Biochemist: The target is an FeS cluster biogenesis domain-containing protein from Bacteroidota: MKISQKAFEAFDQILREQDIPDASVRIYTVQGCCSPSLQMTVTNKPEPGDQKVEINGLAFYIDSMADAILADVIIDYGTNGFRLERTEKTDN

The starting nanobody, numbered sequentially along its chain, is: QVQLVESGGGLVQPGGSLRLSCAASGFTFSNTVMNWYRQVPGQGLEWVTSILNDRNIEYADSVKGRFTVSRDNPKSTVSLQMNSLKPEDTGVYYCMAQRGGIGLSYHWGQGTQVTVSS

Backbone model:
Amino acid sequence: MKISQKAFEAFDQILREQDIPDASVRIYTVQGCCSPSLQMTVTNKPEPGDQKVEINGLAFYIDSMADAILADVIIDYGTNGFRLERTEKTDN
Amino acid sequence: QVQLVESGGGLVQPGGSLRLSCAASGFTFSNTVMNWYRQVPGQGLEWVTSILNDRNIEYADSVKGRFTVSRDNPKSTVSLQMNSLKPEDTGVYYCMAQRGGIGLSYHWGQGTQVTVSS
Repeated sequence: MKISQKAFEAFDQILREQDIPDASVRIYTVQGCCSPSLQMTVTNKPEPGDQKVEINGLAFYIDSMADAILADVIIDYGTNGFRLERTEKTDN
Repeated sequence: QVQLVESGGGLVQPGGSLRLSCAASGFTFSNTVMNWYRQVPGQGLEWVTSILNDRNIEYADSVKGRFTVSRDNPKSTVSLQMNSLKPEDTGVYYCMAQRGGIGLSYHWGQGTQVTVSS
């Protein structure tokens, strides 16, 4: 998983606005109809099986399925919030 | 519970057009950012477009000028008009709801297949 500078600044601001000590972003999956739903939340309590990832001093907790989905993804931040983009954008 | 159901996919020739629809329920639709993503088999997800309202719409460079996103808040639907379709537009198209608030929540539909082939 990679994050853009804009996404880093957005996550950092979100965490600072929380009144939670040691707040981190958790990225996880929930059961969807045909595919897992990817979700992000703010927490200071990881779930069992989460992997800890540190990017530029921000701590993330990522479940194993979310980690697999995000392997080739950069998280960016646009006008409408966070979005997922492939890290290897090539014209096929 | 959040539900998103995509429809309108199919087989079309290059240069053709399709209109996708996404029916949404289980959340306050009118203030939710709606997105279209696509997945080519063997490749990762690709963001296609986002819409909040008529004045807040974004497109990926690869689809600008060919695709038009719209929403109908009373019907809780978002639509994607795809024109001048190319073989590289082939994939499964997903509707995605992006909810704000204290937590960030991203909800996906089951997808609809679009195949552009001569």

Structural biologist: All structures here are models, and all effects on binding are predicted from them, not measured.

Biochemist: The first step is S50D in CDR2 with Y106F in CDR3. What do the original residues touch?

Structural biologist: That is unknown, since the starting design has no reliable placement. The calculation favors the pair, and both are kept. Asp50 hydrogen-bonds to the target's Asn80, while Phe106 pairs backbones with target Leu38 and lies against Leu38, Met40, Phe82 and Leu84. That greasy surface plausibly suits a nonpolar ring, though either mutation could be responsible.

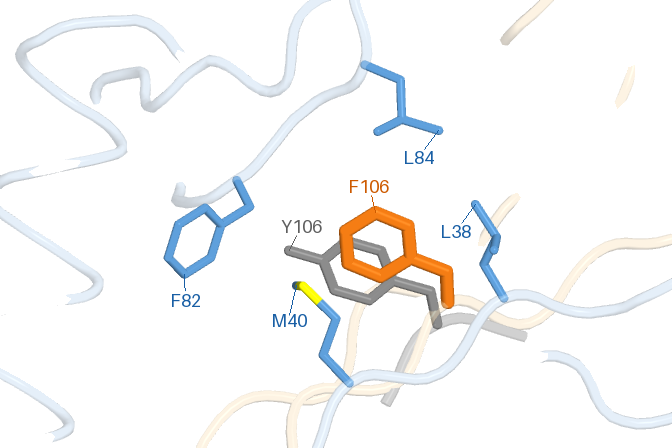
Y106F beside Leu38, Met40, Phe82 and Leu84, with the old side chain gray, the new one orange and target residues blue. Each close-up shows one of several predicted models, with close polar atoms joined by dashes; the discussion ignores those that don't recur across predictions.

Biochemist: What about Q98N/I102L, in CDR3?

Structural biologist: Gln98 rests on the target's Phe82 and hydrogen-bonds to its backbone; Ile102 grazes target Val42. The calculation is indifferent, so neither is kept. Asn98 retains the hydrogen bond and Leu102 reaches target Ile14, apparently an even exchange.

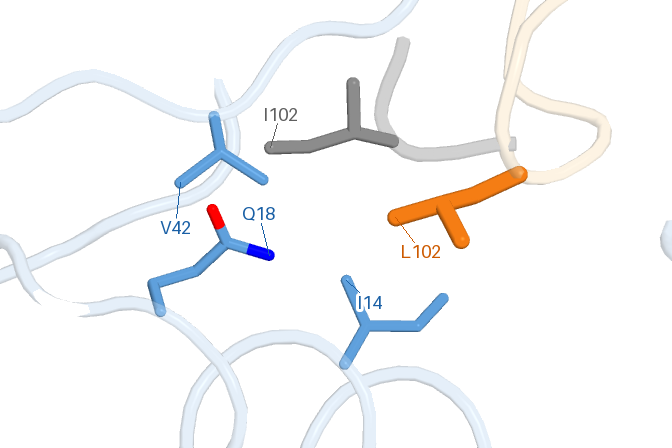
I102L with target Ile14, Gln18 and Val42.

Biochemist: And L52N/N56T/G103I?

Structural biologist: Leu52 brushes the target's Asn80, residue 56 bonds to it through the backbone, and Gly103 hardly reaches target Met40. This set is favored and carried forward. Asn52 adds a hydrogen bond to Asn80, Thr56 keeps the backbone bond, and Ile103 settles against target Val25, Met40, Thr41 and Val42. Better polar pairing and nonpolar burial may both contribute.

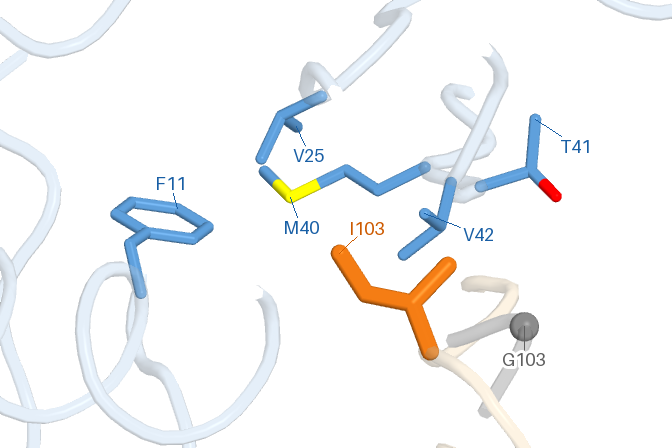
G103I with target Phe11, Val25, Met40, Thr41 and Val42.

Biochemist: How does D50S/I103N compare with the best design so far?

Structural biologist: It replaces Asp50, on the target's Asn80, and Ile103, on the patch around target Met40. The calculation disfavors it. Ser50 still hydrogen-bonds but fits less snugly, and Asn103 trades the patch for a hydrogen bond to target Thr41. Either loss of packing could matter.

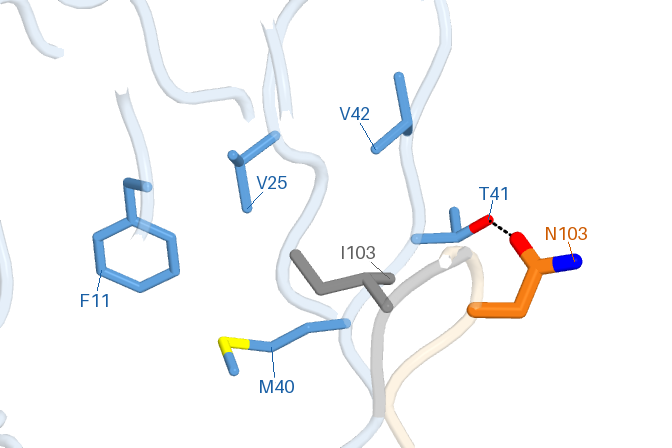
I103N with target Val25, Met40, Thr41 and Val42.

Biochemist: Suppose the mutations are D50G/I102V.

Structural biologist: Asp50 holds the target's Asn80, and Ile102 leans on target Val42. This pair is disfavored and dropped. Gly50 offers only a backbone hydrogen bond, and Val102 just skims target Gln18 and Val42, so the shorter residues probably leave gaps.

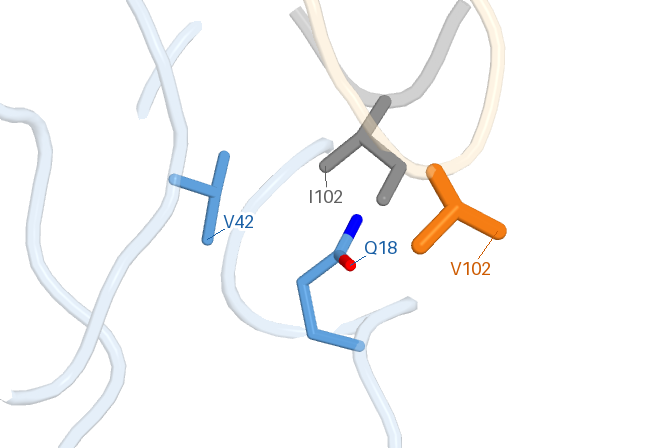
I102V with target Gln18 and Val42.

Biochemist: What happens with D50W/F106E?

Structural biologist: Asp50 gives up the target's Asn80, and Phe106 its seat on target Met40, Phe82 and Leu84. The result is strongly disfavored, with no dependable binding arrangement. Tryptophan may crowd a polar site, and glutamate would put charge on a hydrophobic surface, but there are no contacts to confirm either idea.

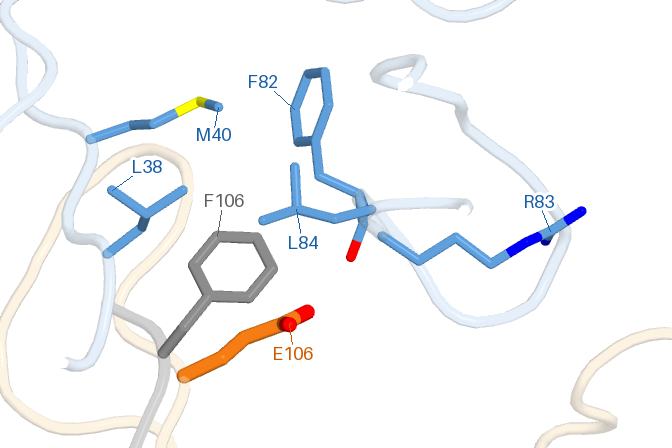
F106E with target Leu38, Met40, Phe82 and Leu84.

Biochemist: Next is I103T/L104I.

Structural biologist: Ile103 covers the target's Val25 patch; Leu104 pairs backbones with target Met40 and touches Phe82. The calculation has no preference, and the best design so far stands. Thr103 hydrogen-bonds to target Thr41, while Ile104 adds side-chain contact with Met40. These gains may offset the lost burial, so position 103 can tolerate some polarity.

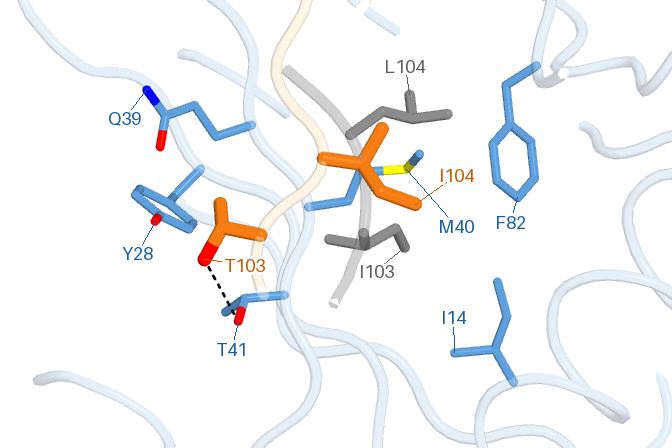
I103T/L104I near target Gln39, Met40, Thr41 and Phe82, with the old binder laid onto the new pose.

Biochemist: And D50S/T56N/I103N/F106L together?

Structural biologist: Asp50 and Thr56 meet the target's Asn80, while Ile103 and Phe106 flank target Met40. The calculation heavily disfavors this, and the model no longer places the nanobody reliably. Disturbing the polar and nonpolar sites at once may be too much.

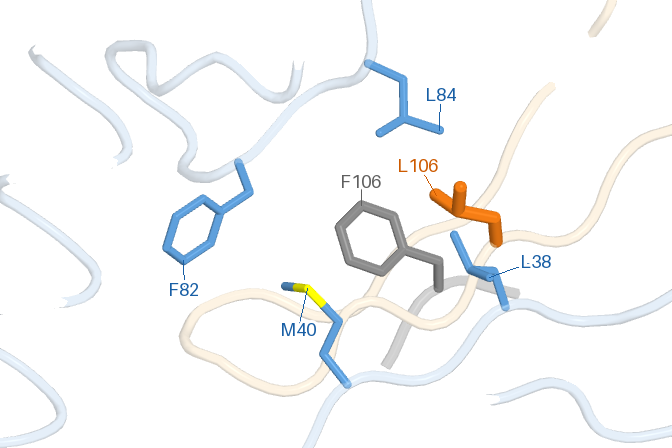
F106L with target Leu38, Met40, Phe82 and Leu84.

Biochemist: What does I102L do alone?

Structural biologist: Ile102 sits against the target's Val42. The swap is neither favored nor disfavored, and isoleucine stays. Leu102 only brushes target Gln18, and the binder's Leu45 loses a backbone bond to target Arg86. The Val42 contact seems to count for little.

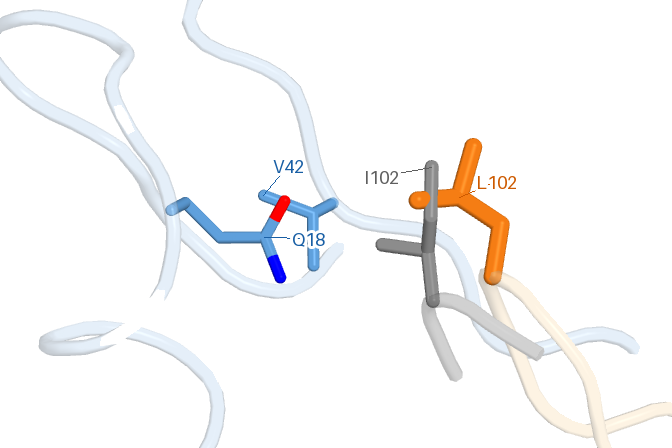
I102L with target Gln18 and Val42.

Biochemist: And L104V alone?

Structural biologist: Leu104 has its backbone on the target's Met40 and its side chain on Phe82. Valine is favored and joins the best design so far. It keeps both contacts and also nestles against Met40, while the binder's Ile103 gains Phe82 and Ser105 gains target Gln39. A compact, beta-branched residue likely suits this strand pairing and lets its neighbors draw closer.

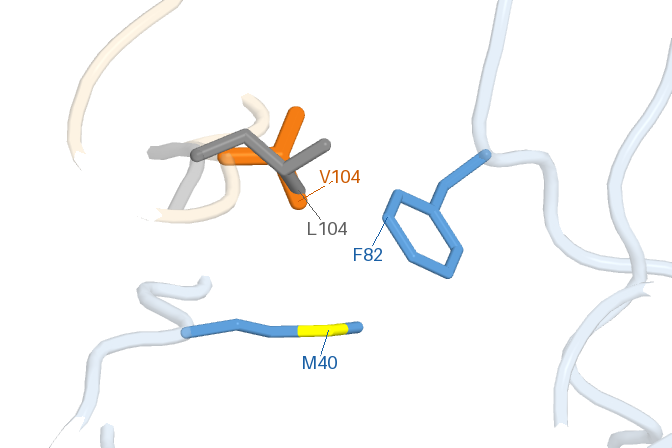
L104V with target Met40 and Phe82.

Biochemist: How about D50S/I103L/F106W?

Structural biologist: Asp50 bonds to the target's Asn80, Ile103 now reaches as far as target Phe11 and Ile14, and Phe106 covers the Leu38 patch. The combination is disfavored. All the replacements keep their partners, though the binder's Glu58 loses a hydrogen bond to target Thr79. The contacts explain little here.

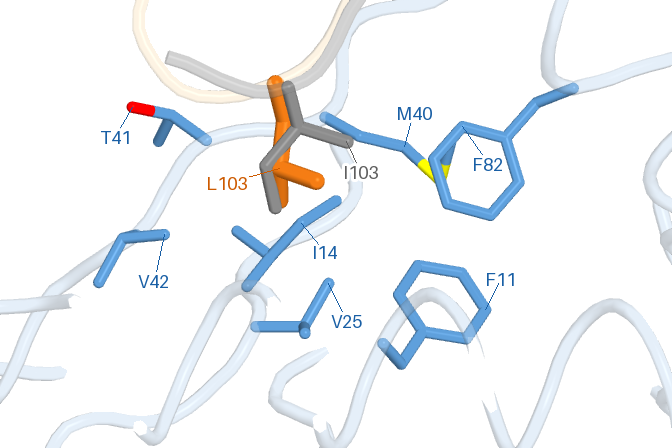
I103L with target Phe11, Ile14, Val25, Met40 and Phe82.

Biochemist: Then D50S/F106I?

Structural biologist: Again Asp50 starts on the target's Asn80, and Phe106 on target Leu38, Met40, Phe82 and Leu84. The calculation disfavors this too. Ser50 keeps just its hydrogen bond, and Ile106 holds only Leu38, probably lacking the ring's reach.

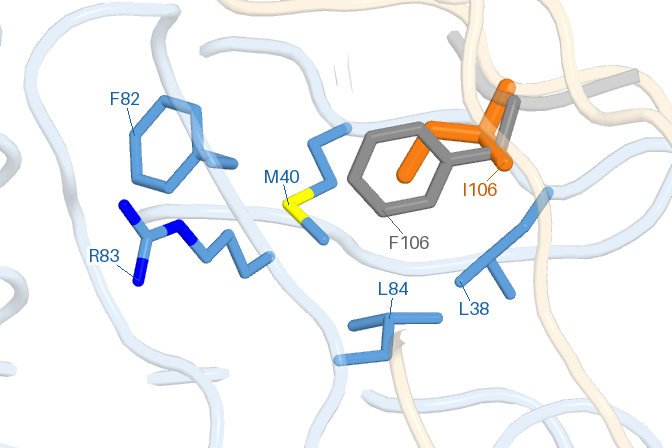
F106I with target Leu38, Met40, Phe82 and Leu84.

Biochemist: What comes of N53S/I57S/Q98S/I102D?

Structural biologist: Asn53 has no lasting contact, Ile57 grazes the target's Asn80, Gln98 bonds to the backbone of target Phe82, and Ile102 touches Val42. The set is favored, and all of it is kept. Ser53 and Ser57 change little, Ser98 loses the bond, and Asp102 hydrogen-bonds to target Thr41. That new polar link is a plausible reason, though it is not isolated.

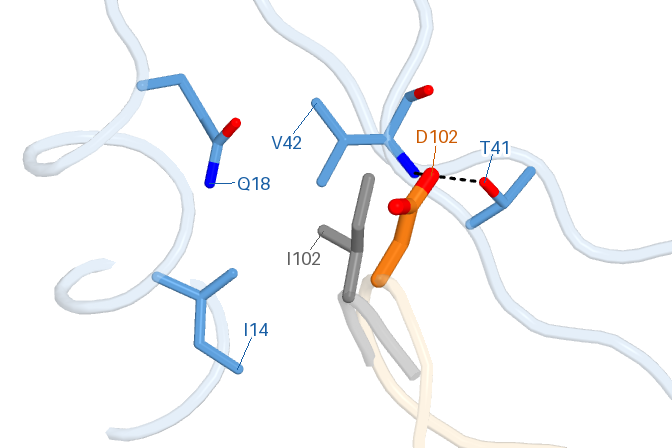
I102D with target Ile14, Gln18, Thr41 and Val42.

Biochemist: And V104I/F106N?

Structural biologist: Val104 and Phe106 pair with the target's backbone at Met40 and Leu38, and both touch Phe82. The calculation disfavors the change by a wide margin. Both pairings vanish, Asn106 instead makes a backbone hydrogen bond to target Gln39, and the binder's Asp102 loses Thr41. Since Ile104 is tolerated in an earlier step, losing the ring is the likelier cause.

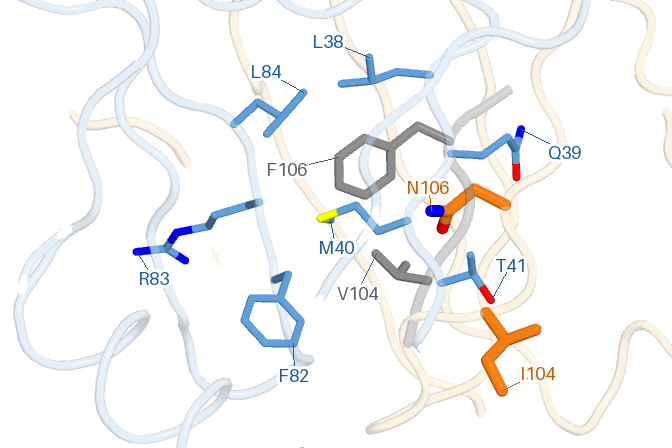
V104I/F106N with target Leu38, Gln39, Met40, Phe82 and Leu84.

Biochemist: Where does T56Q/D102F/F106L land?

Structural biologist: Thr56 bonds to the target's Asn80, Asp102 to target Thr41, and Phe106 spans the Leu38 patch. This is strongly disfavored. Gln56 preserves the backbone bond, but Phe102 moves to target Gln18 and Val42, Leu106 retains only Leu38, and the binder's Ile103 loses target Phe11, Ile14 and Val25. CDR3 appears to be partly unseated.

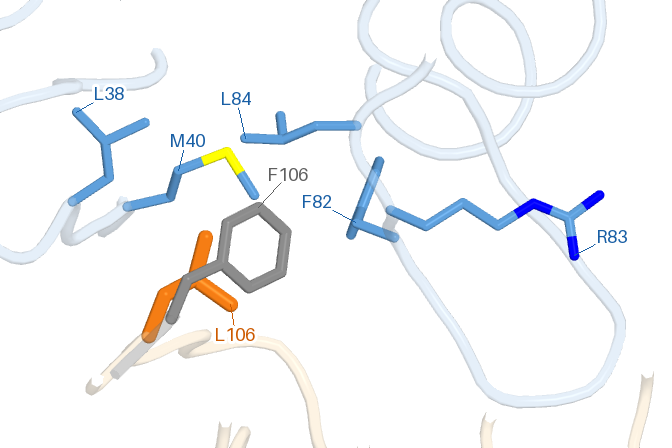
F106L with target Leu38, Met40, Phe82 and Leu84.

Biochemist: What about R99L/G100P, in CDR3?

Structural biologist: Neither Arg99 nor Gly100 steadily touches the target. The calculation favors the pair, and it is carried forward. The new residues make no steady contact either, but the binder's Phe106 and His107 gain hydrogen bonds to target Ser37, and its Trp108 shifts from target Leu84 to Ser35. Proline may stiffen the loop in a useful shape, though leucine could also contribute.

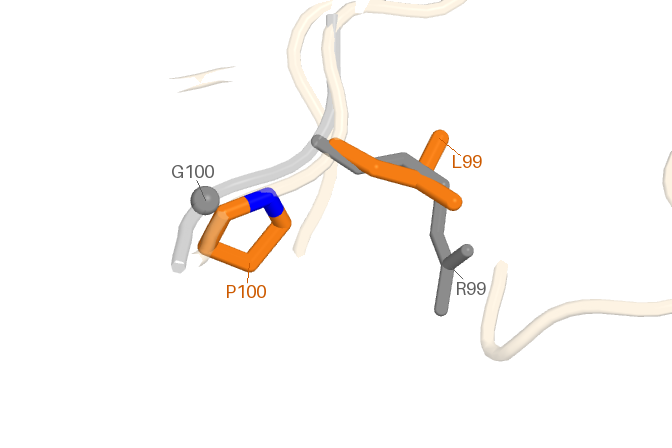
R99L/G100P, with no target residue close enough to be drawn.

Biochemist: And T56D/S105K?

Structural biologist: Thr56 makes its backbone bond to the target's Asn80, and Ser105 rests on target Gln39. The pair is sharply disfavored. Both contacts survive, while the binder's Asp102 loses a bond to the backbone of target Val42 and its Trp108 leaves target Ser35. That hardly explains so large a drop; the new charges may be costly to bury.

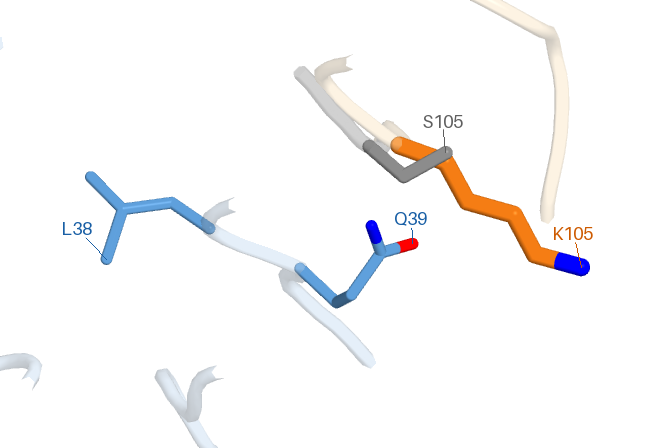
S105K with target Leu38 and Gln39.

Biochemist: What does D50S do by itself?

Structural biologist: Asp50 both hydrogen-bonds to the target's Asn80 and fits against it. Serine is disfavored, so aspartate stays. Ser50 keeps the bond without the close fit, the binder's Glu58 loses its bond to target Thr79, and the bonds to target Ser37 disappear. Aspartate probably helps seat the wider interface, and its loss may account for part of the earlier D50S results.

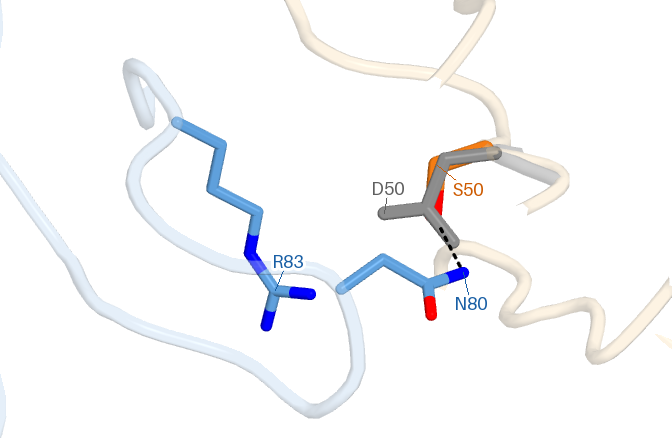
D50S with target Asn80 and Arg83.

Biochemist: Which design is best overall?

Structural biologist: The one completed by R99L/G100P, strongly favored over the start and with a confidently predicted interface: QVQLVESGGGLVQPGGSLRLSCAASGFTFSNTVMNWYRQVPGQGLEWVTDINSDRTSEYADSVKGRFTVSRDNPKSTVSLQMNSLKPEDTGVYYCMASLPGDIVSFHWGQGTQVTVSS

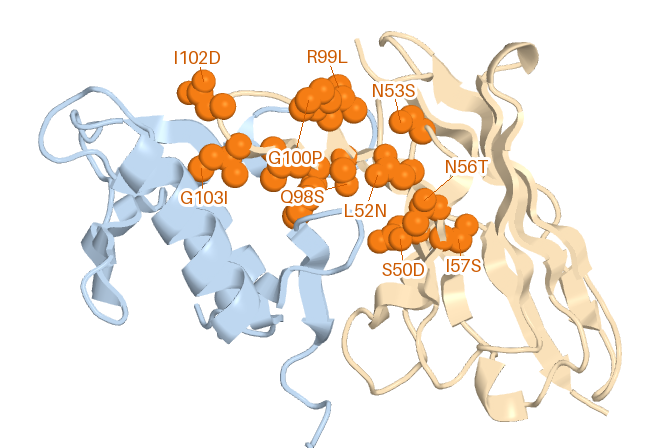
The final complex, with the target pale blue, the binder pale orange and side chains that differ from the start as orange spheres.

Biochemist: So what does this target want from a binder?

Structural biologist: The predictions favor a CDR3 that pairs backbones with the target's Leu38 and Met40 and covers the neighboring hydrophobic surface. That means phenylalanine at binder position 106, a compact valine at 104, and isoleucine at 103, although threonine is tolerated there alongside Ile104. The favored design also has Asp102 bonding to target Thr41, with Leu99 and Pro100 off the interface.

Around the target's Asn80, they favor modest polar side chains: the binder's Asp50, Asn52 and Thr56. In the framework and CDR2, its Glu46 and Glu58 form modelled salt bridges to target Arg86 and Arg83, though neither is varied here.

They disfavor serine at binder position 50 and, within combinations, glycine or tryptophan there, asparagine at 103, aspartate at 56 with lysine at 105, and every replacement tried for Phe106. Only L104V and D50S show an effect in isolation, so those preferences are the firmest.